# Minibinder recognition of a peptidylprolyl isomerase

The target is a peptidylprolyl isomerase from leotiomyceta.

Target sequence: MSLRALTRNLHHTLTLTPRITTTTTLHPINRFFTTTSSNMGVQKTVLVEGSGPSPQKGDTVTMLYTGWLKEAGKKDGKGKQFDTTEKPGRGPFKTPIGVGRVIQGWDEGVVQMKLGEKARLDISSDFAYGSQDVGGGLIPANSELIFEVELKKIN

Starting binder sequence: EEFDFSKGNEYFSFPQKFPPEPEDLEKMLKYWKKVLKLGTKEQKEFAKERIEMIEKALKKLKKQ

Predicted starting complex, target first:
């Protein structure tokens, strides 16, 4: 929603940007700068629409997923894959959602999904593992993550 | 069945928050060692990866 970005940016930086001389270089950079400063945390992109209900806080969801480190210059931003439910010895992932059992990007992203939906979650480090190095270095400190997820079952 | 191989994602899955206390890591290690013993060839290969990660985490925590 552009209204939220409007309130934040108009107070702090409106008069500092030259209008014409920075259009090509500064406007794209300022636009990205302004967008990232709005603390998005998790952005969900629908890949395949679902048709059922969305989970509520506290519901147990059954999920399939694959996760990658987010790396600039990689195809779709997908760097090293750190986990997937598609390997032998794995199965669907079950968890209570919206209650802090998973990283915040999942808690806030998955509750937006409909049953049957496949989606991409782009998760900032603050909504993932933050400054912690986890999995013995598999996810370095301050990593942004990409998950592709599918909501298979609610409860 | 005695051992449920489909529950592996409940034992060391990356959307979970990691607080694992040493006791939790030891439970996870027991689980994956059983998969290493009882699983198919592909399940054993995945279990080796998980065991290595868990053992590194335990080693780090003991050095603190």
């Amino acid at each position: 929603m552009s209204l939220r970005a409007l309130t934040r940016n108009l107070h702090h930086t409106l008069t500092l940007t030259p209008r014409i001389t920075t259009t090509t270089t500064l406007h794209p950079i300022n636009r990205f700068f302004t967008t990232t400063s709005s603390n998005m945390g998790v952005q969900k992109t629908v890949l395949v629409e679902g048709s059922g209900p969305s989970p509520q806080k506290g519901d147990t969801v059954t999920m399939l997923y694959t996760g990658w480190l987010k790396e600039a210059g990689k195809k779709d931003g997908k760097g090293k894959q750190f986990d997937t439910t598609e390997k032998p010895g794995r199965g669907p992932f079950k968890t209570p959602i919206g209650v802090g059992r998973v990283i915040q990007g999942w808690d806030e992203g998955v509750v937006q999904m409909k049953l049957g939906e496949k989606a991409r979650l782009d998760i900032s480090s603050d909504f993932a593992y933050g400054s912690q190095d986890v999995g013995g270095g598999l996810i370095p400190a301050n990593s942004e993550l990409i998950f592709e997820v599918e909501l298979k079952k609610i409860n | 069945e005695e051992f449920d191989f489909s529950k592996g994602n409940e034992y060391f899955s990356f959307p979970q928050k990691f607080p694992p206390e040493p006791e939790d890591l030891e439970k996870m290690l027991k689980y994956w060692k059983k998969v290493l013993k009882l699983g198919t060839k592909e399940q054993k290969e995945f279990a080796k990866e998980r065991i290595e990660m868990i053992e590194k985490a335990l080693k780090k925590l003991k050095k603190q």

All structures and binding effects described here are computed predictions, not experimental measurements.

## K60D

Lys60, in the binder's third helix, forms a salt bridge with target Asp133. With K60D, predicted binding comes out about equal to that of the starting design, which remains the parent. Asp60 has no steady target contact, so the lost bridge probably contributes little.

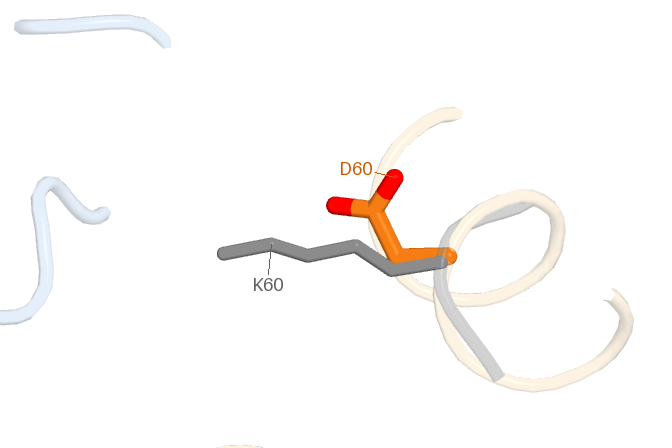
K60D, with the old binder laid onto the new pose; close-ups show old side chains in gray, new ones in orange and target residues in blue, though none is near enough here. Each close-up shows one of several predicted models, with close polar atoms joined by dashes; the discussion ignores those that don't recur across predictions.

## F14L + F18W

Both replacements fall in a binder loop. Phe14 rests against target Phe82, Asp83, Val134, Gly135, Leu138 and Ile139, with backbone hydrogen bonds to Asp83 and Tyr129, while Phe18 meets target Tyr129 and Val134. Owing to F14L + F18W, the modelled complex strengthens, and this mutant becomes the parent.

Leu14 keeps Phe82 and Val134, and its backbone hydrogen bonds are to target Tyr65 and Asp83. Trp18 retains the old contacts and adds a backbone hydrogen bond with target Gln132. The compact leucine or the broader indole may seat the loop better, but their effects cannot be separated.

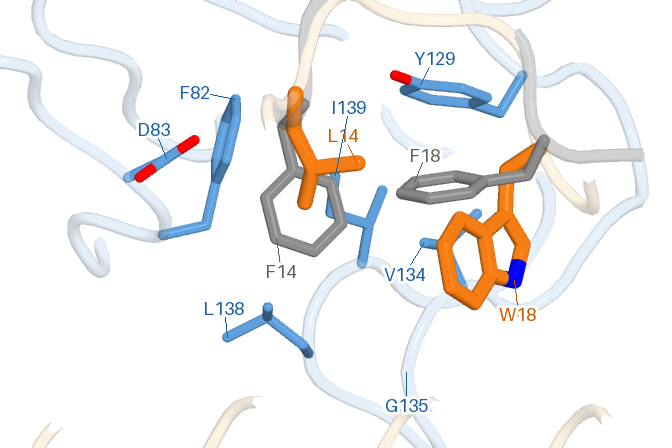
F14L + F18W with target Phe82, Asp83, Tyr129, Val134, Gly135, Leu138 and Ile139.

## N9G

Asn9, in the binder's first helix, touches target Arg90 and Phe93 and hydrogen-bonds to Arg90 and the backbone of Gly91 and Pro92. The computed outcome of N9G is an essentially unchanged complex, and the parent is kept. Gly9 makes a main-chain hydrogen bond with Arg90, which may offset the missing side chain.

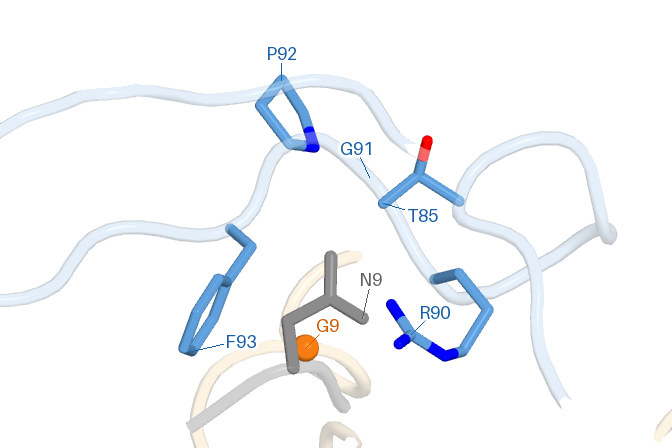
N9G with target Thr85, Arg90, Gly91, Pro92 and Phe93.

## F46E

Phe46, in the binder's third helix, lies against target Lys87 and Arg90. The prediction for F46E is beneficial, and the replacement is carried forward.

Glu46 forms a salt bridge with Arg90, a plausible source of the gain on this basic stretch. The electrostatics are mixed, however: Glu46 also approaches target Asp83, while binder Arg50 loses its bridge to Asp83 and sits near the like charge of Lys87.

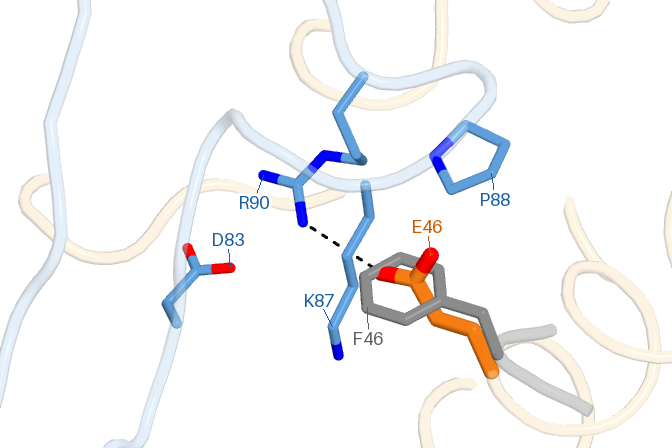
F46E with target Asp83, Lys87, Pro88 and Arg90.

## Q16P

Binder loop residue Gln16 touches target Phe93 and makes a backbone hydrogen bond with Tyr129. Q16P is expected to weaken binding, so the parent stands.

Pro16 preserves both interactions, and the contacts do not explain the loss. Proline restricts backbone rotation and lacks an amide hydrogen, either of which could disfavor the bound loop.

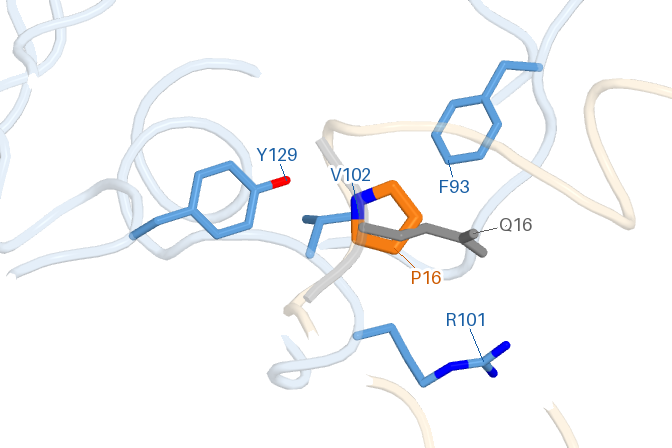
Q16P with target Phe93, Arg101, Val102 and Tyr129.

## T40S

Thr40 lies in another binder loop and has no steady contact with the target. With T40S, binding is predicted to be stronger than for the parent, and the mutant takes its place. Ser40 makes no steady contact either, so any benefit of removing the methyl group is presumably indirect.

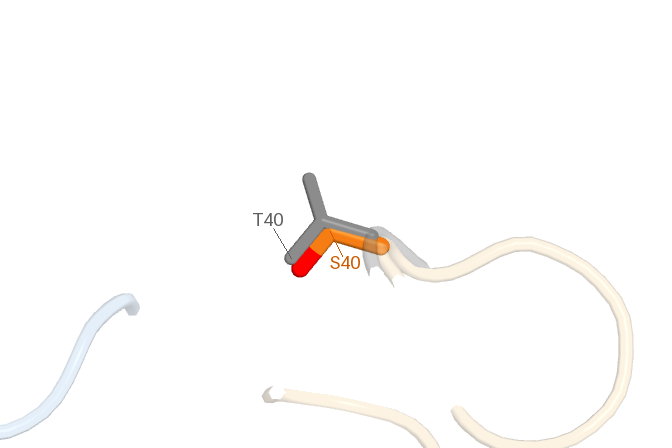
T40S, with no target residue close enough to draw.

## Q16P with Ser40 in place

In this parent, binder Gln16 engages the target through its backbone hydrogen bond with Tyr129. Owing to Q16P, the computed complex weakens, and the replacement is again set aside.

Pro16 keeps that bond and touches target Phe93, but neighboring binder Pro15 loses its packing against target Ile103 and its backbone hydrogen bond with Tyr129. Consecutive prolines may be too stiff to follow this surface.

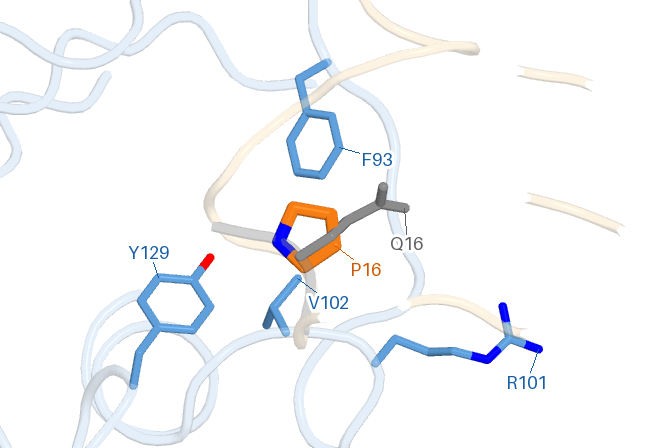
Q16P in the Ser40 binder, with target Phe93, Arg101, Val102 and Tyr129.

## F12G + P15A

Phe12, in the binder's first helix, touches target Asp83 and has a backbone hydrogen bond with Arg90. Binder Pro15 fills a hydrophobic pocket of target Tyr65, Phe93, Val102, Ile103, Trp106 and Phe147, with backbone bonds to Ile103 and Tyr129. F12G + P15A is predicted to stabilize the complex, giving a new parent.

Gly12 only grazes the target. Ala15 keeps the main-chain bond with Ile103 and rests on Trp106 and Phe147. Alongside, binder Ser13 gains a hydrogen bond to target Tyr65, and binder Leu14 gains packing against Asp83 and a backbone bond with Tyr129, though it leaves Val134. Smaller, less constrained residues may let the loop settle into better hydrogen bonding, but neither replacement can be credited alone.

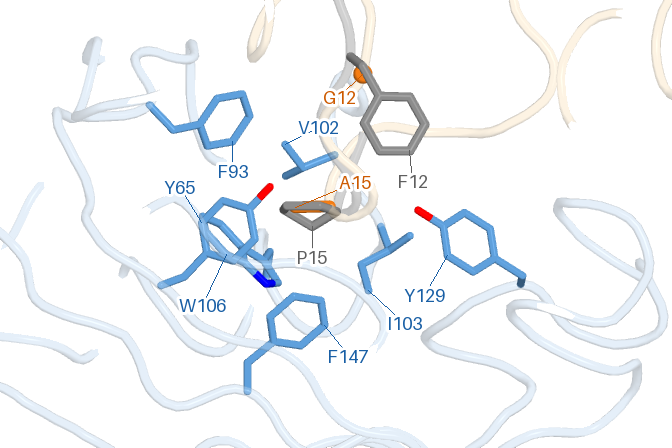
F12G + P15A with target Tyr65, Phe93, Val102, Ile103, Trp106, Tyr129 and Phe147.

## G12Q + E49Q

Binder Gly12 brushes target Asp83 and Arg90, and Glu49, in the third helix, touches target Leu138. The computed verdict on G12Q + E49Q is strongly detrimental, and the parent is retained.

Gln12 lies against Arg90, while Gln49 has no steady contact. Binder Gly8 loses a main-chain bond with target Gly89, and binder Asn9 loses its packing and backbone bond with Arg90. A side chain at position 12 may displace the first helix, although the lost charge and contact at 49 could also matter.

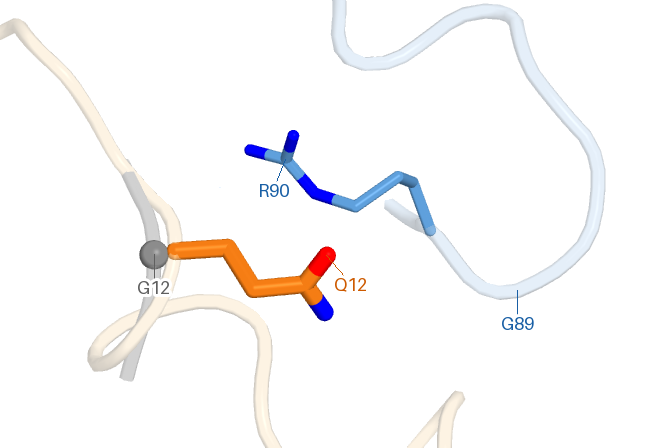
G12Q with target Gly89 and Arg90.

## W32F + E42D + E46F

Trp32, in the binder's second helix, has no steady target contact. In the third helix, Glu42 touches target Pro88, and Glu46 forms salt bridges with target Lys87 and Arg90 while lying near Asp83. The expectation is that W32F + E42D + E46F strengthens binding, and all three replacements are adopted.

Phe32 stays off the interface, Asp42 keeps Pro88, and the restored Phe46 lies against Arg90. Binder Asn9, Glu10 and Gln43 gain contacts with target Gly91, Lys94 and Gly89, respectively, while some backbone hydrogen bonds at binder positions 8 and 9 disappear. Since F46E is favorable by itself in an earlier parent, the gain may come from the accompanying replacements or the changed surroundings. The salt bridges at 46 appear dispensable.

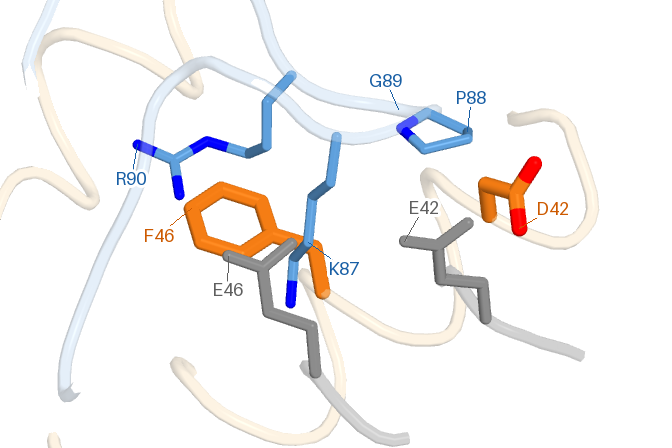
E42D and E46F with target Lys87, Pro88, Gly89 and Arg90.

## L14P + Q16P

Binder Leu14 contacts target Phe82 and Asp83 and makes backbone hydrogen bonds with Asp83 and Tyr129; binder Gln16 also bonds to Tyr129 through its backbone. With L14P + Q16P, predicted binding comes out far weaker than for the parent, which is kept.

The mutant has no reliable bound structure. Pro16 is already unfavorable alone, and proline at 14 removes another amide hydrogen from a loop that appears to depend on backbone bonding.

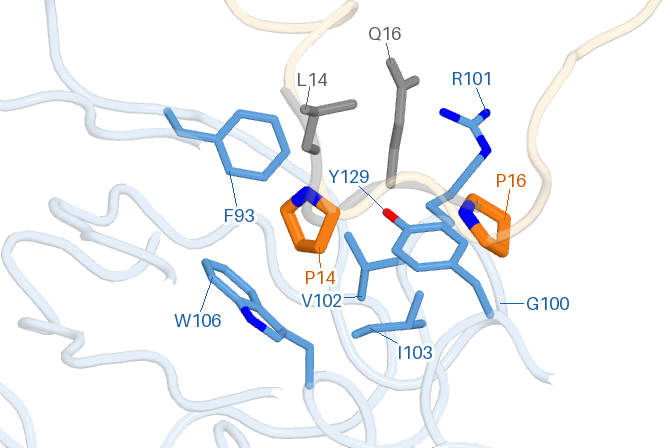
L14P + Q16P with target Phe93, Gly100, Arg101, Val102, Ile103, Trp106 and Tyr129.

## N9G + A15G + K56N

Binder Asn9 touches and hydrogen-bonds to target Arg90 and Gly91. Binder Ala15 rests on target Trp106 and Phe147 and bonds to the Ile103 backbone, while Lys56, in the third helix, skims target Gly136. Owing to N9G + A15G + K56N, the modelled complex weakens greatly, and the mutant is dropped.

Gly9 makes only glancing contacts, Asn56 makes no steady ones, and Gly15 keeps its backbone bond but loses the aromatic packing. The emptied pocket is a likely contributor. N9G, neutral earlier, may also cost more here, where Gly9 forms no compensating bond.

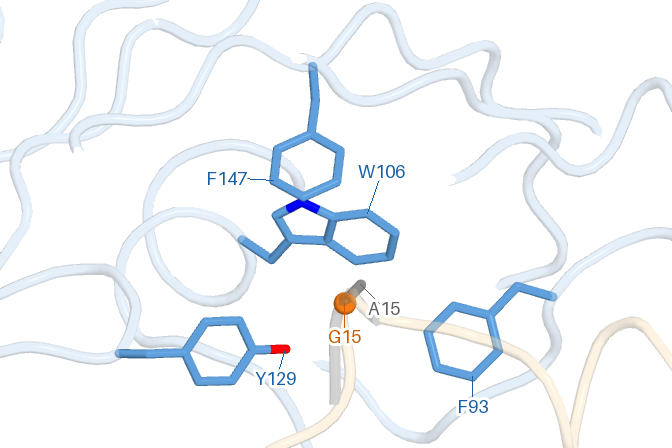
A15G with target Phe93, Trp106, Tyr129 and Phe147.

## E10S + A15L + P19L

Glu10, in the binder's first helix, touches target Lys94. In the loop, Ala15 sits against target Trp106 and Phe147, and Pro19 grazes target Gln132. E10S + A15L + P19L is computed to destabilize the complex severely, so the parent stays.

No bound arrangement is predicted with confidence. Leucine may overfill the pocket at 15, but the other replacements could share responsibility.

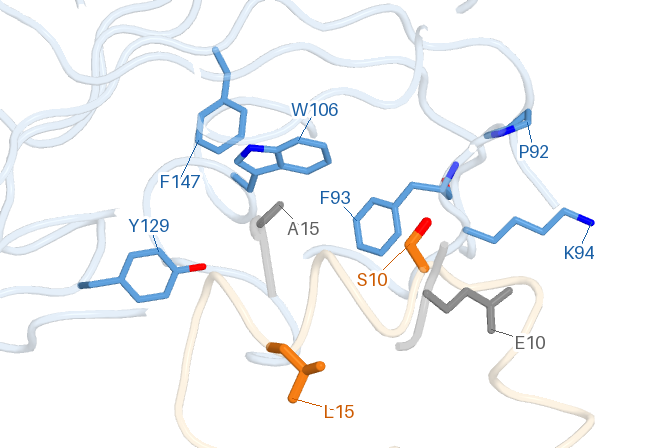
A15L and E10S laid onto the parent's pose, with target Pro92, Phe93, Lys94, Trp106, Tyr129 and Phe147.

## A15V + Q16L

Binder Ala15 meets target Trp106, Phe147 and the Ile103 backbone, and binder Gln16 has its backbone bond with target Tyr129. The prediction for A15V + Q16L is detrimental, and neither replacement is kept.

Both backbone bonds survive. Val15 additionally reaches target Tyr65, Phe93, Val102 and Tyr129, and Leu16 touches target Phe93 and Arg101, although binder Glu10 leaves Lys94. These richer contacts do not explain the result; branched side chains may strain the loop.

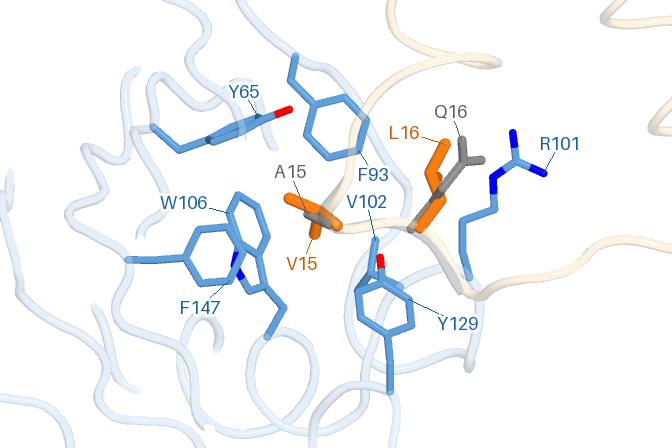
A15V + Q16L with target Tyr65, Phe93, Arg101, Val102, Trp106, Tyr129 and Phe147.

## S13W + L14K

Binder Ser13 hydrogen-bonds to target Tyr65 and touches Phe93, while binder Leu14 lies against target Phe82 and Asp83. S13W + L14K is expected to weaken binding sharply, and the parent is unchanged.

The mutant cannot be placed reliably on the target. Tryptophan may be too bulky for the serine's place, and lysine would bring a charge against the nonpolar Phe82 ring, despite the nearby aspartate.

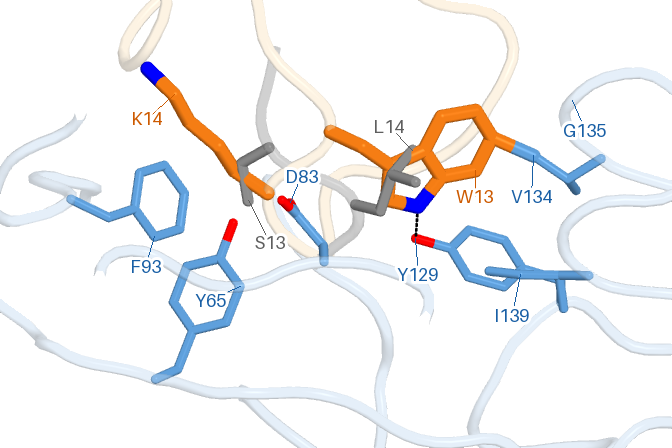
S13W + L14K with target Tyr65, Asp83, Phe93, Tyr129, Val134, Gly135 and Ile139.

## A15G

Binder Ala15 presents its methyl group to target Trp106 and Phe147 and bonds to the Ile103 backbone. With A15G alone, modelled binding comes out weaker than for the parent, so alanine stays.

Gly15 retains the hydrogen bond but loses both aromatic contacts. Binder Ser13 and Leu14 gain contacts with target Tyr65, and Gln16 with Phe93, apparently without compensating. The methyl group probably supplies useful packing and may also restrain the loop.

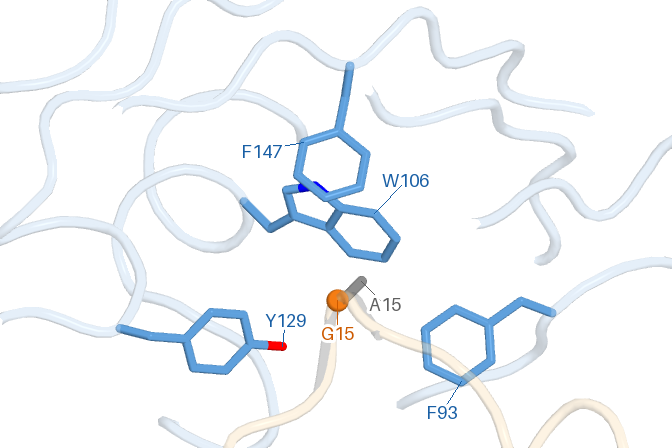
A15G as a single replacement, with target Phe93, Trp106, Tyr129 and Phe147.

## E10R + L14H

Binder Glu10 touches target Lys94, and binder Leu14 meets target Phe82 and Asp83, with backbone bonds to Asp83 and Tyr129. Owing to E10R + L14H, the predicted complex weakens, and the parent is retained.

Arg10 contacts target Phe93 in place of Lys94. His14 preserves the leucine's interactions and adds target Ile139. A positive charge near Lys94 or a polar ring in a largely nonpolar site could account for the loss.

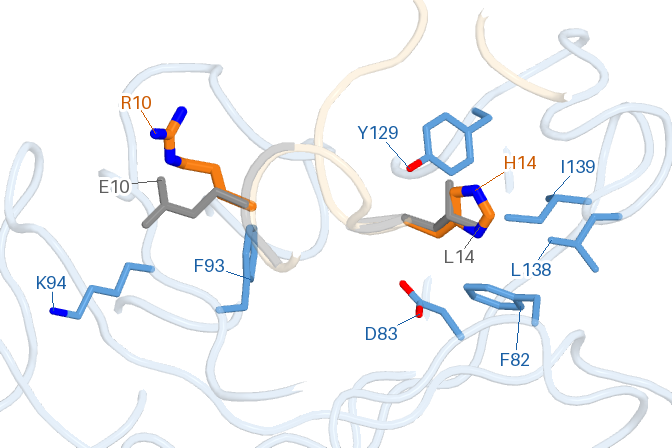
E10R + L14H with target Phe82, Asp83, Phe93, Lys94, Tyr129, Leu138 and Ile139.

## The resulting design

The best design overall is the parent established by W32F + E42D + E46F. It differs from the start by F12G + F14L + P15A + F18W + W32F + T40S + E42D, with position 46 back at phenylalanine. Its interface is modelled with confidence, and its predicted binding is far stronger than that of the starting design.

Final binder sequence: EEFDFSKGNEYGSLAQKWPPEPEDLEKMLKYFKKVLKLGSKDQKEFAKERIEMIEKALKKLKKQ

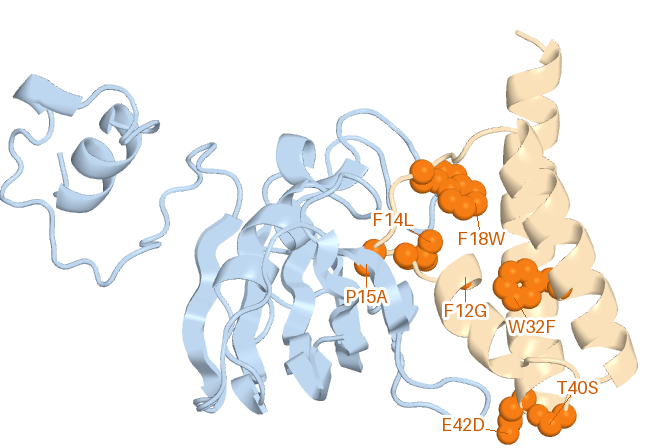
The whole final complex, with the target in pale blue, the binder in pale orange and side chains that differ from the start as orange spheres.

## What this target wants from a binder

The predictions favor a loop, binder positions 13 to 18, whose backbone hydrogen-bonds to target Asp83, Arg101, Ile103, Tyr129 and Gln132. Its preferred side chains are a small hydroxyl at 13 for target Tyr65, leucine at 14 against Phe82, alanine at 15 against Trp106 and Phe147, glutamine at 16, and a broad aromatic ring at 18 over Tyr129 and Val134. Glycine at 12 accompanies this arrangement. Most of these preferences come from combined replacements; alanine over glycine at 15 and glutamine over proline at 16 are shown in isolation.

The flanking helices appear more tolerant. Binder Asn9 and Glu10 meet target Arg90, Gly91 and Lys94, while Asp42, Gln43 and Phe46 cover target Pro88 to Arg90, and Arg50 pairs with Asp83. Position 46 accepts glutamate or phenylalanine depending on context, and the salt bridge at 60 seems unnecessary.

The predictions disfavor proline at 16 and glycine at 15. Less certainly, they disfavor bulk at 13, valine or leucine at 15, and proline, lysine or histidine at 14. Overall, they favor modest side chains that seem to let the loop's backbone fit, over larger ones that merely touch more of the target.